# Editing a minibinder against a Balneolaceae tetratricopeptide repeat protein

The starting design was an 85-residue minibinder that laid its β-sheet across a helix of a tetratricopeptide repeat protein from Balneolaceae. All structures and outcomes here were computed, not measured.

Target sequence: MFNQDYIMKQIRQLTQVLNRILVQVMKLKKSGSPTEIVNFTNEKLKETLDTDIDELSSIIDSKGPAYLKKEKNFNNENLNILADIFYELAESCFEQSTTHQQSLKLYSQSLQIYEFIEADEKIYSIDRNVKITKIKDVLE

Starting design: NEEREKVFKKLEKLLKKRDSDIEVEESDGYAFFYRPYPERHAILVGIEEDGNFYALIEGRLFESSNKSLEEFFEEIVKEYKNALQ

In silico complex, binder last:
């Protein structure tokens, strides 16, 4: 029993959840360790969406961001917020040797999502392209 | 509470002057402003324990500390207009 209003409400609820996670990640980056921020993100993803970073990364690697749109109620806005979350986690993890490889993976995942959105929408976003440029510089 | 609701209602009024299609969903300690169709733009506004406000707009965090509430709202409205483009 799915209709247009029910689906749009689910998409909107996902937007609220993802934005709240992003806000908390950004606040924790001011004083928290990379491990704390990653653990917080996984806890919130499990509590609110019954998933975690590793599962989402595995889906992106094996099936691409399009699968999240088709099967998991991610519209392009929600994909962009997910990419922003991965971007912020990657930045947090970048400077420490113990989390640096995790940082590179998170940057790569974020980039895959941003580039998917660019190709799918064919709309230029200044903020998204600043992040794409930064990630490409990091990954060389 | 009633003071938080007054603040959120004032922001709703300012945003609706620029975009009459904007909708709001309030929850405990935050308000979510969004355009339901076909636009994707969303603003999460929340209240910190110290009574200061924050807003998340297109992955950018804005905070009311060191600003008047009017300055903060003007910033949100400006950034929302930029996001519509």

The binder's Leu44, Tyr54, Leu56 and Leu61 covered the target's surface from Asn19 to Lys27, including hydrophobic Leu22, Val23 and Met26. At one end, binder Glu48 and Glu63 paired with target Lys27 and Lys30. At the other, binder Glu25, Tyr30, Phe32 and Tyr34 lay around target Arg12, Gln16 and Arg20.

Each round edited the baseline, the best binder so far.

## Lysine in place of Tyr54

This edit would probably compromise binding severely. The tyrosine had packed against target Val23 and Lys27; with lysine, no reliable pose emerged. Losing a broad ring and setting a positive charge beside another were both plausible causes.

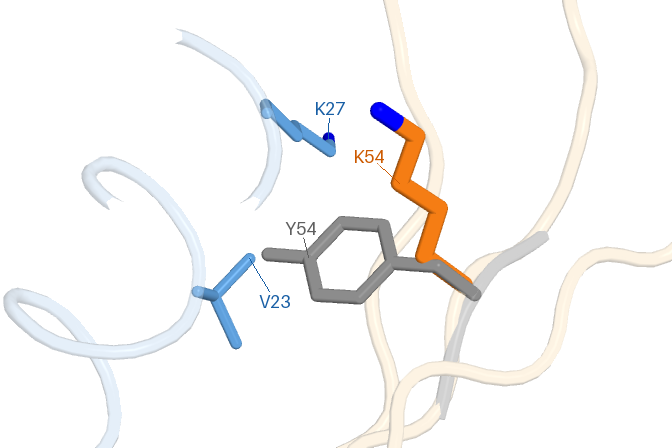
Lysine in place of Tyr54, overlaid on the earlier pose beside target Val23 and Lys27, with the old side chain gray, the new one orange and target residues blue. The close-ups each come from a single predicted structure, whose polar contacts are dashed; only those that persist from model to model count as bonds in the text.

## Aspartate in place of Tyr30

Carrying aspartate, the binder formed a stronger predicted interaction and became the baseline. The tyrosine had leaned on target Arg20, whereas the aspartate made a salt bridge to it, and binder Ser27 gained hydrogen bonds to the same arginine. That charged side chain seemed to prefer polar partners here.

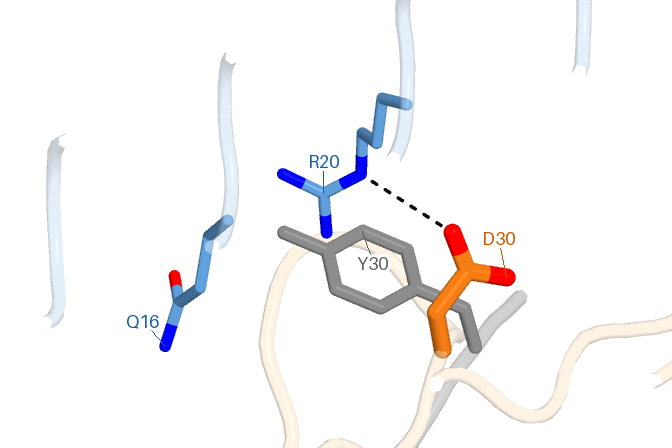
Aspartate in place of Tyr30, with target Gln16 and Arg20.

## Lysine in place of Tyr34

With this lysine, the modelled binder held the target less firmly. The tyrosine had packed on target Arg12 and hydrogen-bonded to Gln16; the lysine only grazed Arg12. A positive charge may have been unwelcome near the arginine.

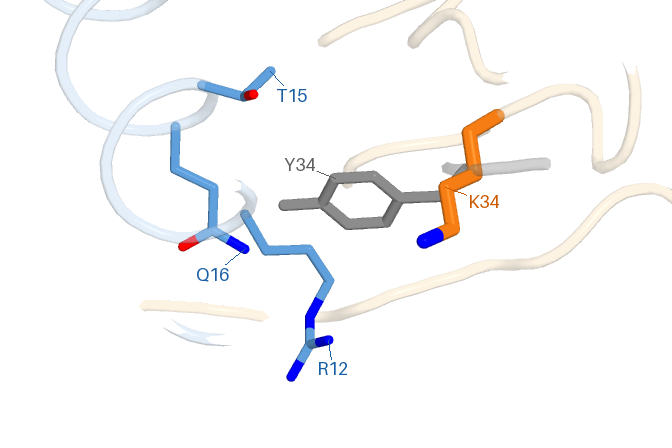
Lysine in place of Tyr34, with target Arg12, Thr15 and Gln16.

## Tyrosine in place of His41, lysine in place of Arg60

Together, these edits would probably leave binding about unchanged, and neither was kept. The histidine had rested on target Glu77 and Asn80, while the tyrosine hardly reached Glu77. The lysine made a salt bridge with target Asp127, which the arginine had only brushed. Gain and loss may have cancelled.

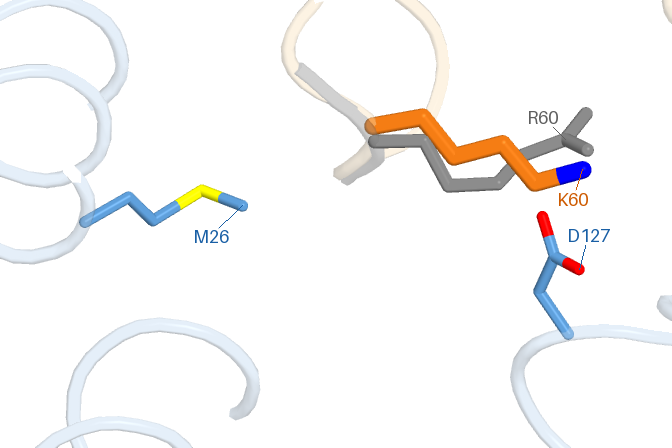
Lysine in place of Arg60, with target Met26 and Asp127.

## Aspartate in place of Leu44

Carrying this aspartate, the binder formed a far weaker predicted interaction. Leucine's packing on target Asn19, Arg20 and Val23 gave way to a salt bridge with Arg20, and binder Ser27 and Ala42 lost hydrogen bonds. The ion pair apparently could not repay the cost of putting a carboxylate into a hydrophobic contact.

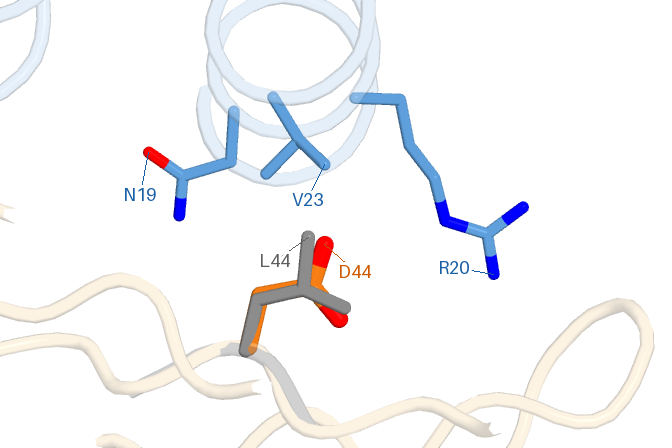
Aspartate in place of Leu44, with target Asn19, Arg20 and Val23.

## Tryptophan in place of Pro36, asparagine in place of Gly59

With both edits, the modelled binder held on much less firmly. The tryptophan packed on target Arg12 and the asparagine on Asp84, where the old residues had made only glancing contact, but binder Ser27 lost a hydrogen bond to target Arg20. Either edit could have disturbed its loop, since proline and glycine both shape backbones.

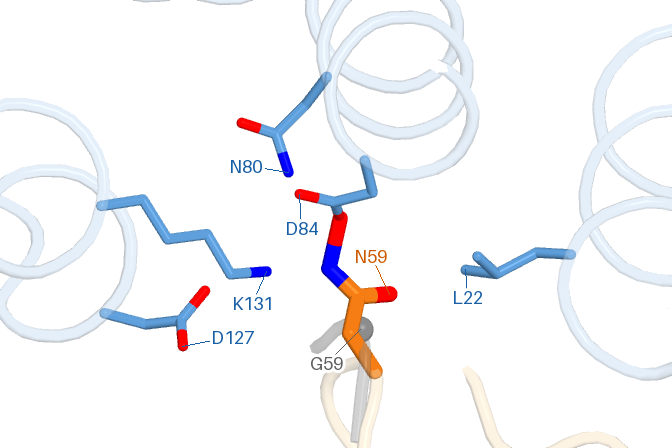
Asparagine in place of Gly59, with target Leu22, Asn80, Asp84, Asp127 and Lys131.

## Phenylalanine in place of Leu56, leucine in place of Glu63

This pair would probably damage binding badly. Leu56 had sat against target Asn19, Leu22 and Val23, and Glu63 had paired with target Lys30; the variant had no dependable pose. The ring may have crowded the central patch, but the two effects could not be separated.

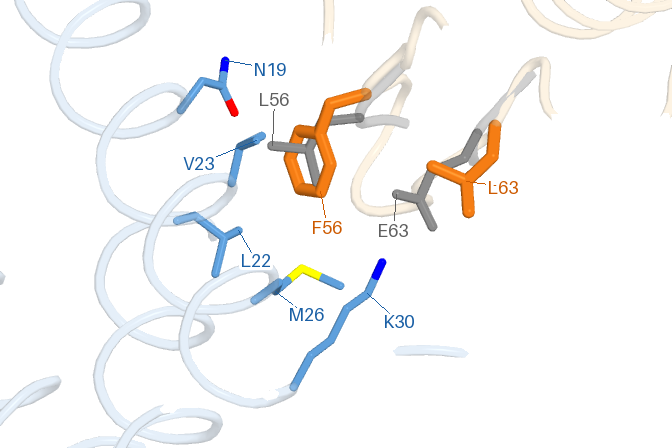
Phenylalanine in place of Leu56 and leucine in place of Glu63, with target Asn19, Leu22, Val23, Met26 and Lys30.

## Phenylalanine in place of Tyr34

Carrying phenylalanine, the binder formed a far stronger predicted interaction and became the baseline. Unlike the tyrosine, which had touched target Arg12 and Gln16, the new ring made no lasting contact. Instead, binder Phe33 came against target Gln16 and Asn19, while binder Phe32 left Gln16. Removing the hydroxyl while keeping the ring perhaps let this strand settle differently.

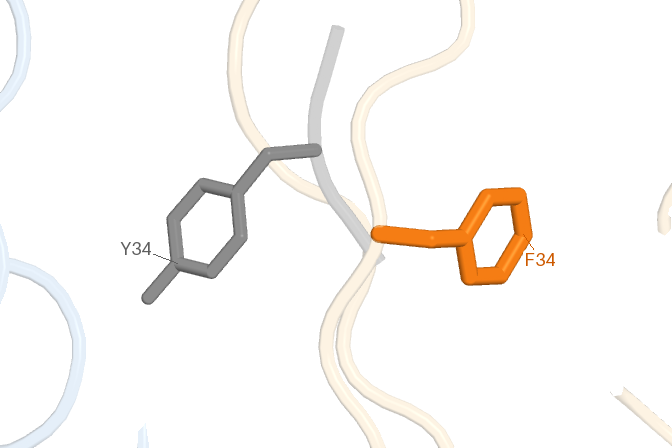
Phenylalanine in place of Tyr34, with the old binder overlaid on the new pose and no target residue near enough to draw.

## Valine in place of Glu23, aspartate in place of Glu25

With these edits, the modelled binder held the target more firmly, and both entered the baseline. Binder position 23 made no steady contact before or after. Glu25 had packed on target Arg12, whereas the shorter aspartate just brushed Gln16. Binder Asp30 even lost its salt bridge to target Arg20. The contacts did not explain the gain, and neither edit was tested alone.

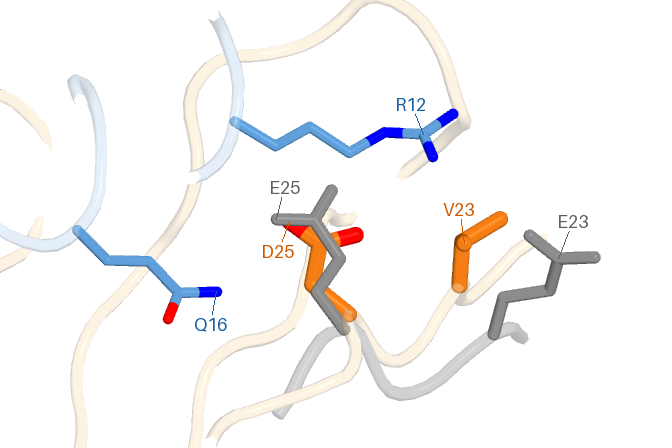
Valine in place of Glu23 and aspartate in place of Glu25, with target Arg12 and Gln16.

## Arginine in place of Glu48, glutamine in place of Glu58

These edits would probably weaken binding sharply. Glu48 had formed a salt bridge with target Lys27, which the arginine scarcely touched. Position 58 stayed in marginal contact with target Asp127. Reversing the charge opposite the lysine was the likelier cause, though it was not isolated.

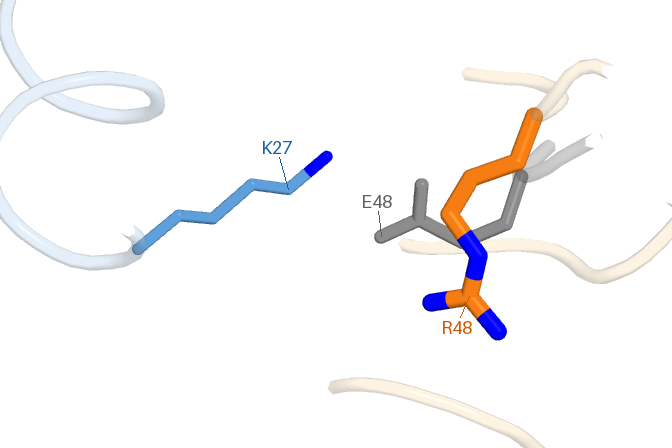
Arginine in place of Glu48, with target Lys27.

## Leucine in place of Phe33, asparagine in place of Leu44

Carrying both, the binder formed a much weaker predicted interaction. Phe33 had covered target Gln16 and Arg20; the leucine lay on Thr15 and Gln16. The asparagine kept contact with target Asn19 and hydrogen-bonded to Gln16, but gave up Arg20 and Val23. This again suggested that position 44 needed hydrophobic bulk, although the other edit may have contributed.

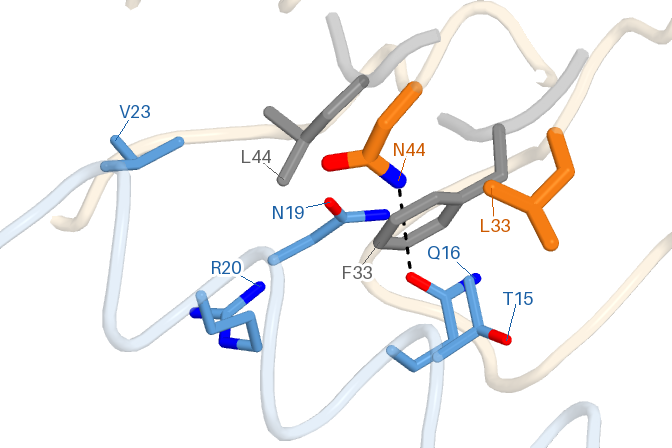
Leucine in place of Phe33 and asparagine in place of Leu44, with target Thr15, Gln16, Asn19, Arg20 and Val23.

## Asparagine in place of Glu63

With asparagine here, the modelled binder held on far less firmly. The salt bridge to target Lys30 dwindled to a passing contact, and binder Glu26 lost its backbone hydrogen bond to target Gln16. Asparagine is shorter and suits β-strands poorly, so the cause need not have been charge.

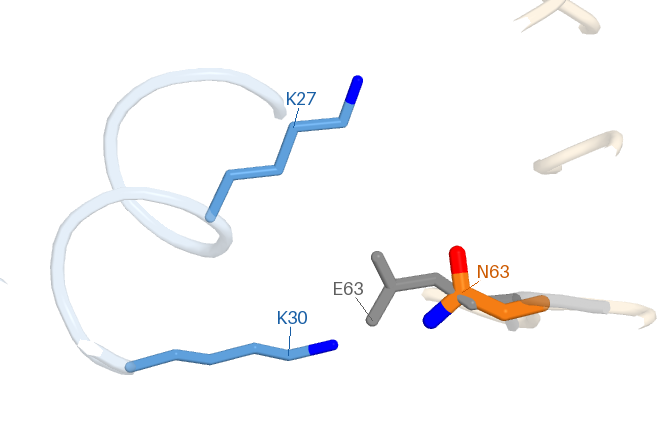
Asparagine in place of Glu63, with target Lys27 and Lys30.

## Histidine in place of Gly59

This edit would probably reduce binding. The glycine had lain lightly against target Met26, Asp84, Asp127 and Lys131, while the histidine packed on Asp84. As with asparagine earlier, that contact came with a poorer prediction, suggesting that the turn had little room or needed glycine's flexibility.

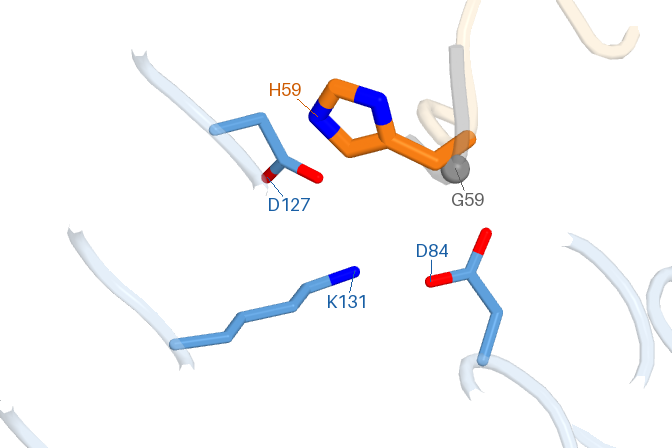
Histidine in place of Gly59, with target Asp84, Asp127 and Lys131.

## Lysine in place of Glu63

Carrying lysine, the binder formed a predicted interaction that roughly matched the baseline's, and the edit was not kept. The salt bridge to target Lys30 vanished, leaving slight contact with Lys27. That bridge therefore looked dispensable; a long, charged side chain may have mattered more than its sign.

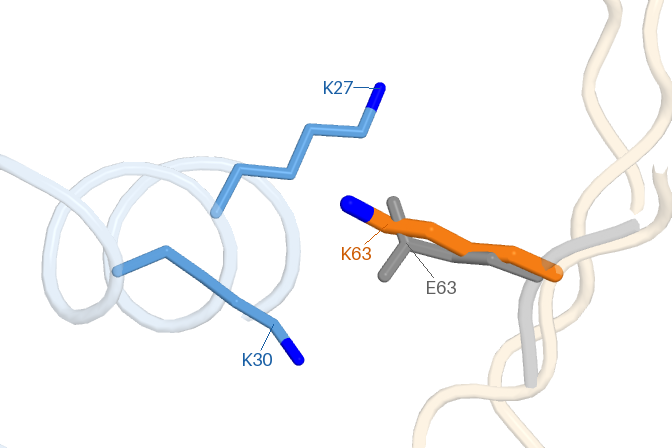
Lysine in place of Glu63, with target Lys27 and Lys30.

## Arginine in place of His41

With arginine, the modelled binder held on about as firmly, so histidine stayed. The arginine kept the packing on target Glu77 and traded Asn80 for a salt bridge with Asp84. Exposed ion pairs often gain little over contact with water, which may have applied here.

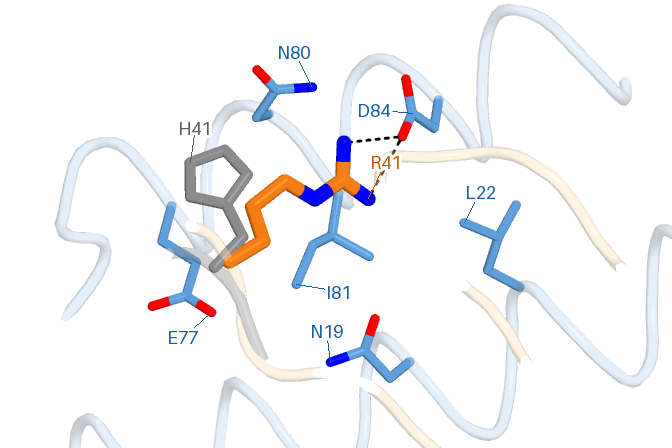
Arginine in place of His41, with target Asn19, Leu22, Glu77, Asn80, Ile81 and Asp84.

## Arginine in place of Ala42

This edit would probably impair binding greatly. The arginine kept alanine's backbone hydrogen bond to target Glu77 and added packing and a salt bridge there. However, binder Arg35 lost its own bridge to Glu77, and binder Phe33 and Leu44 came off target Arg20. The long side chain seemed to displace its neighbors.

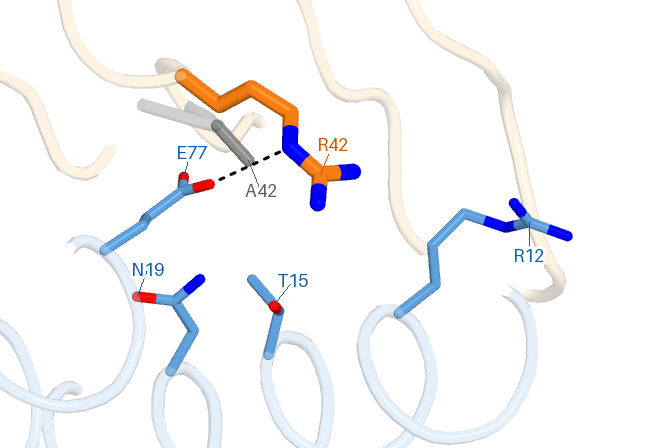
Arginine in place of Ala42, with target Arg12, Thr15, Asn19 and Glu77.

## The final design and what the target wants

The best binder carried Val23, Asp25, Asp30 and Phe34. It had a confidently modelled interface and was predicted to bind far better than the start.

Final design: NEEREKVFKKLEKLLKKRDSDIVVDESDGDAFFFRPYPERHAILVGIEEDGNFYALIEGRLFESSNKSLEEFFEEIVKEYKNALQ

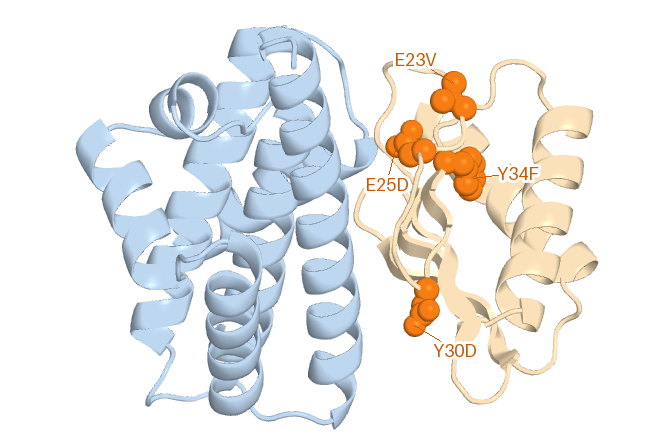
The final complex, with the target pale blue, the binder pale orange and the side chains that differ from the start as orange spheres.

The predictions favored a hydrophobic center around target Val23, supplied by binder Leu44, Tyr54, Leu56 and Leu61, with binder Phe33 on target Gln16 and Arg20. Around it, binder Ser27 hydrogen-bonded to target Arg20, Glu48 paired with target Lys27, and Arg35 and the Ala42 backbone engaged target Glu77.

On the binder, they favored aspartate over tyrosine at 30, phenylalanine at 34, small residues at 42 and 59, and probably an acid at 48. Position 41 tolerated arginine, and 63 accepted glutamate or lysine but not asparagine. They argued against lysine at 34 or 54, polar residues at 44, and any new salt bridge bought at the expense of central packing.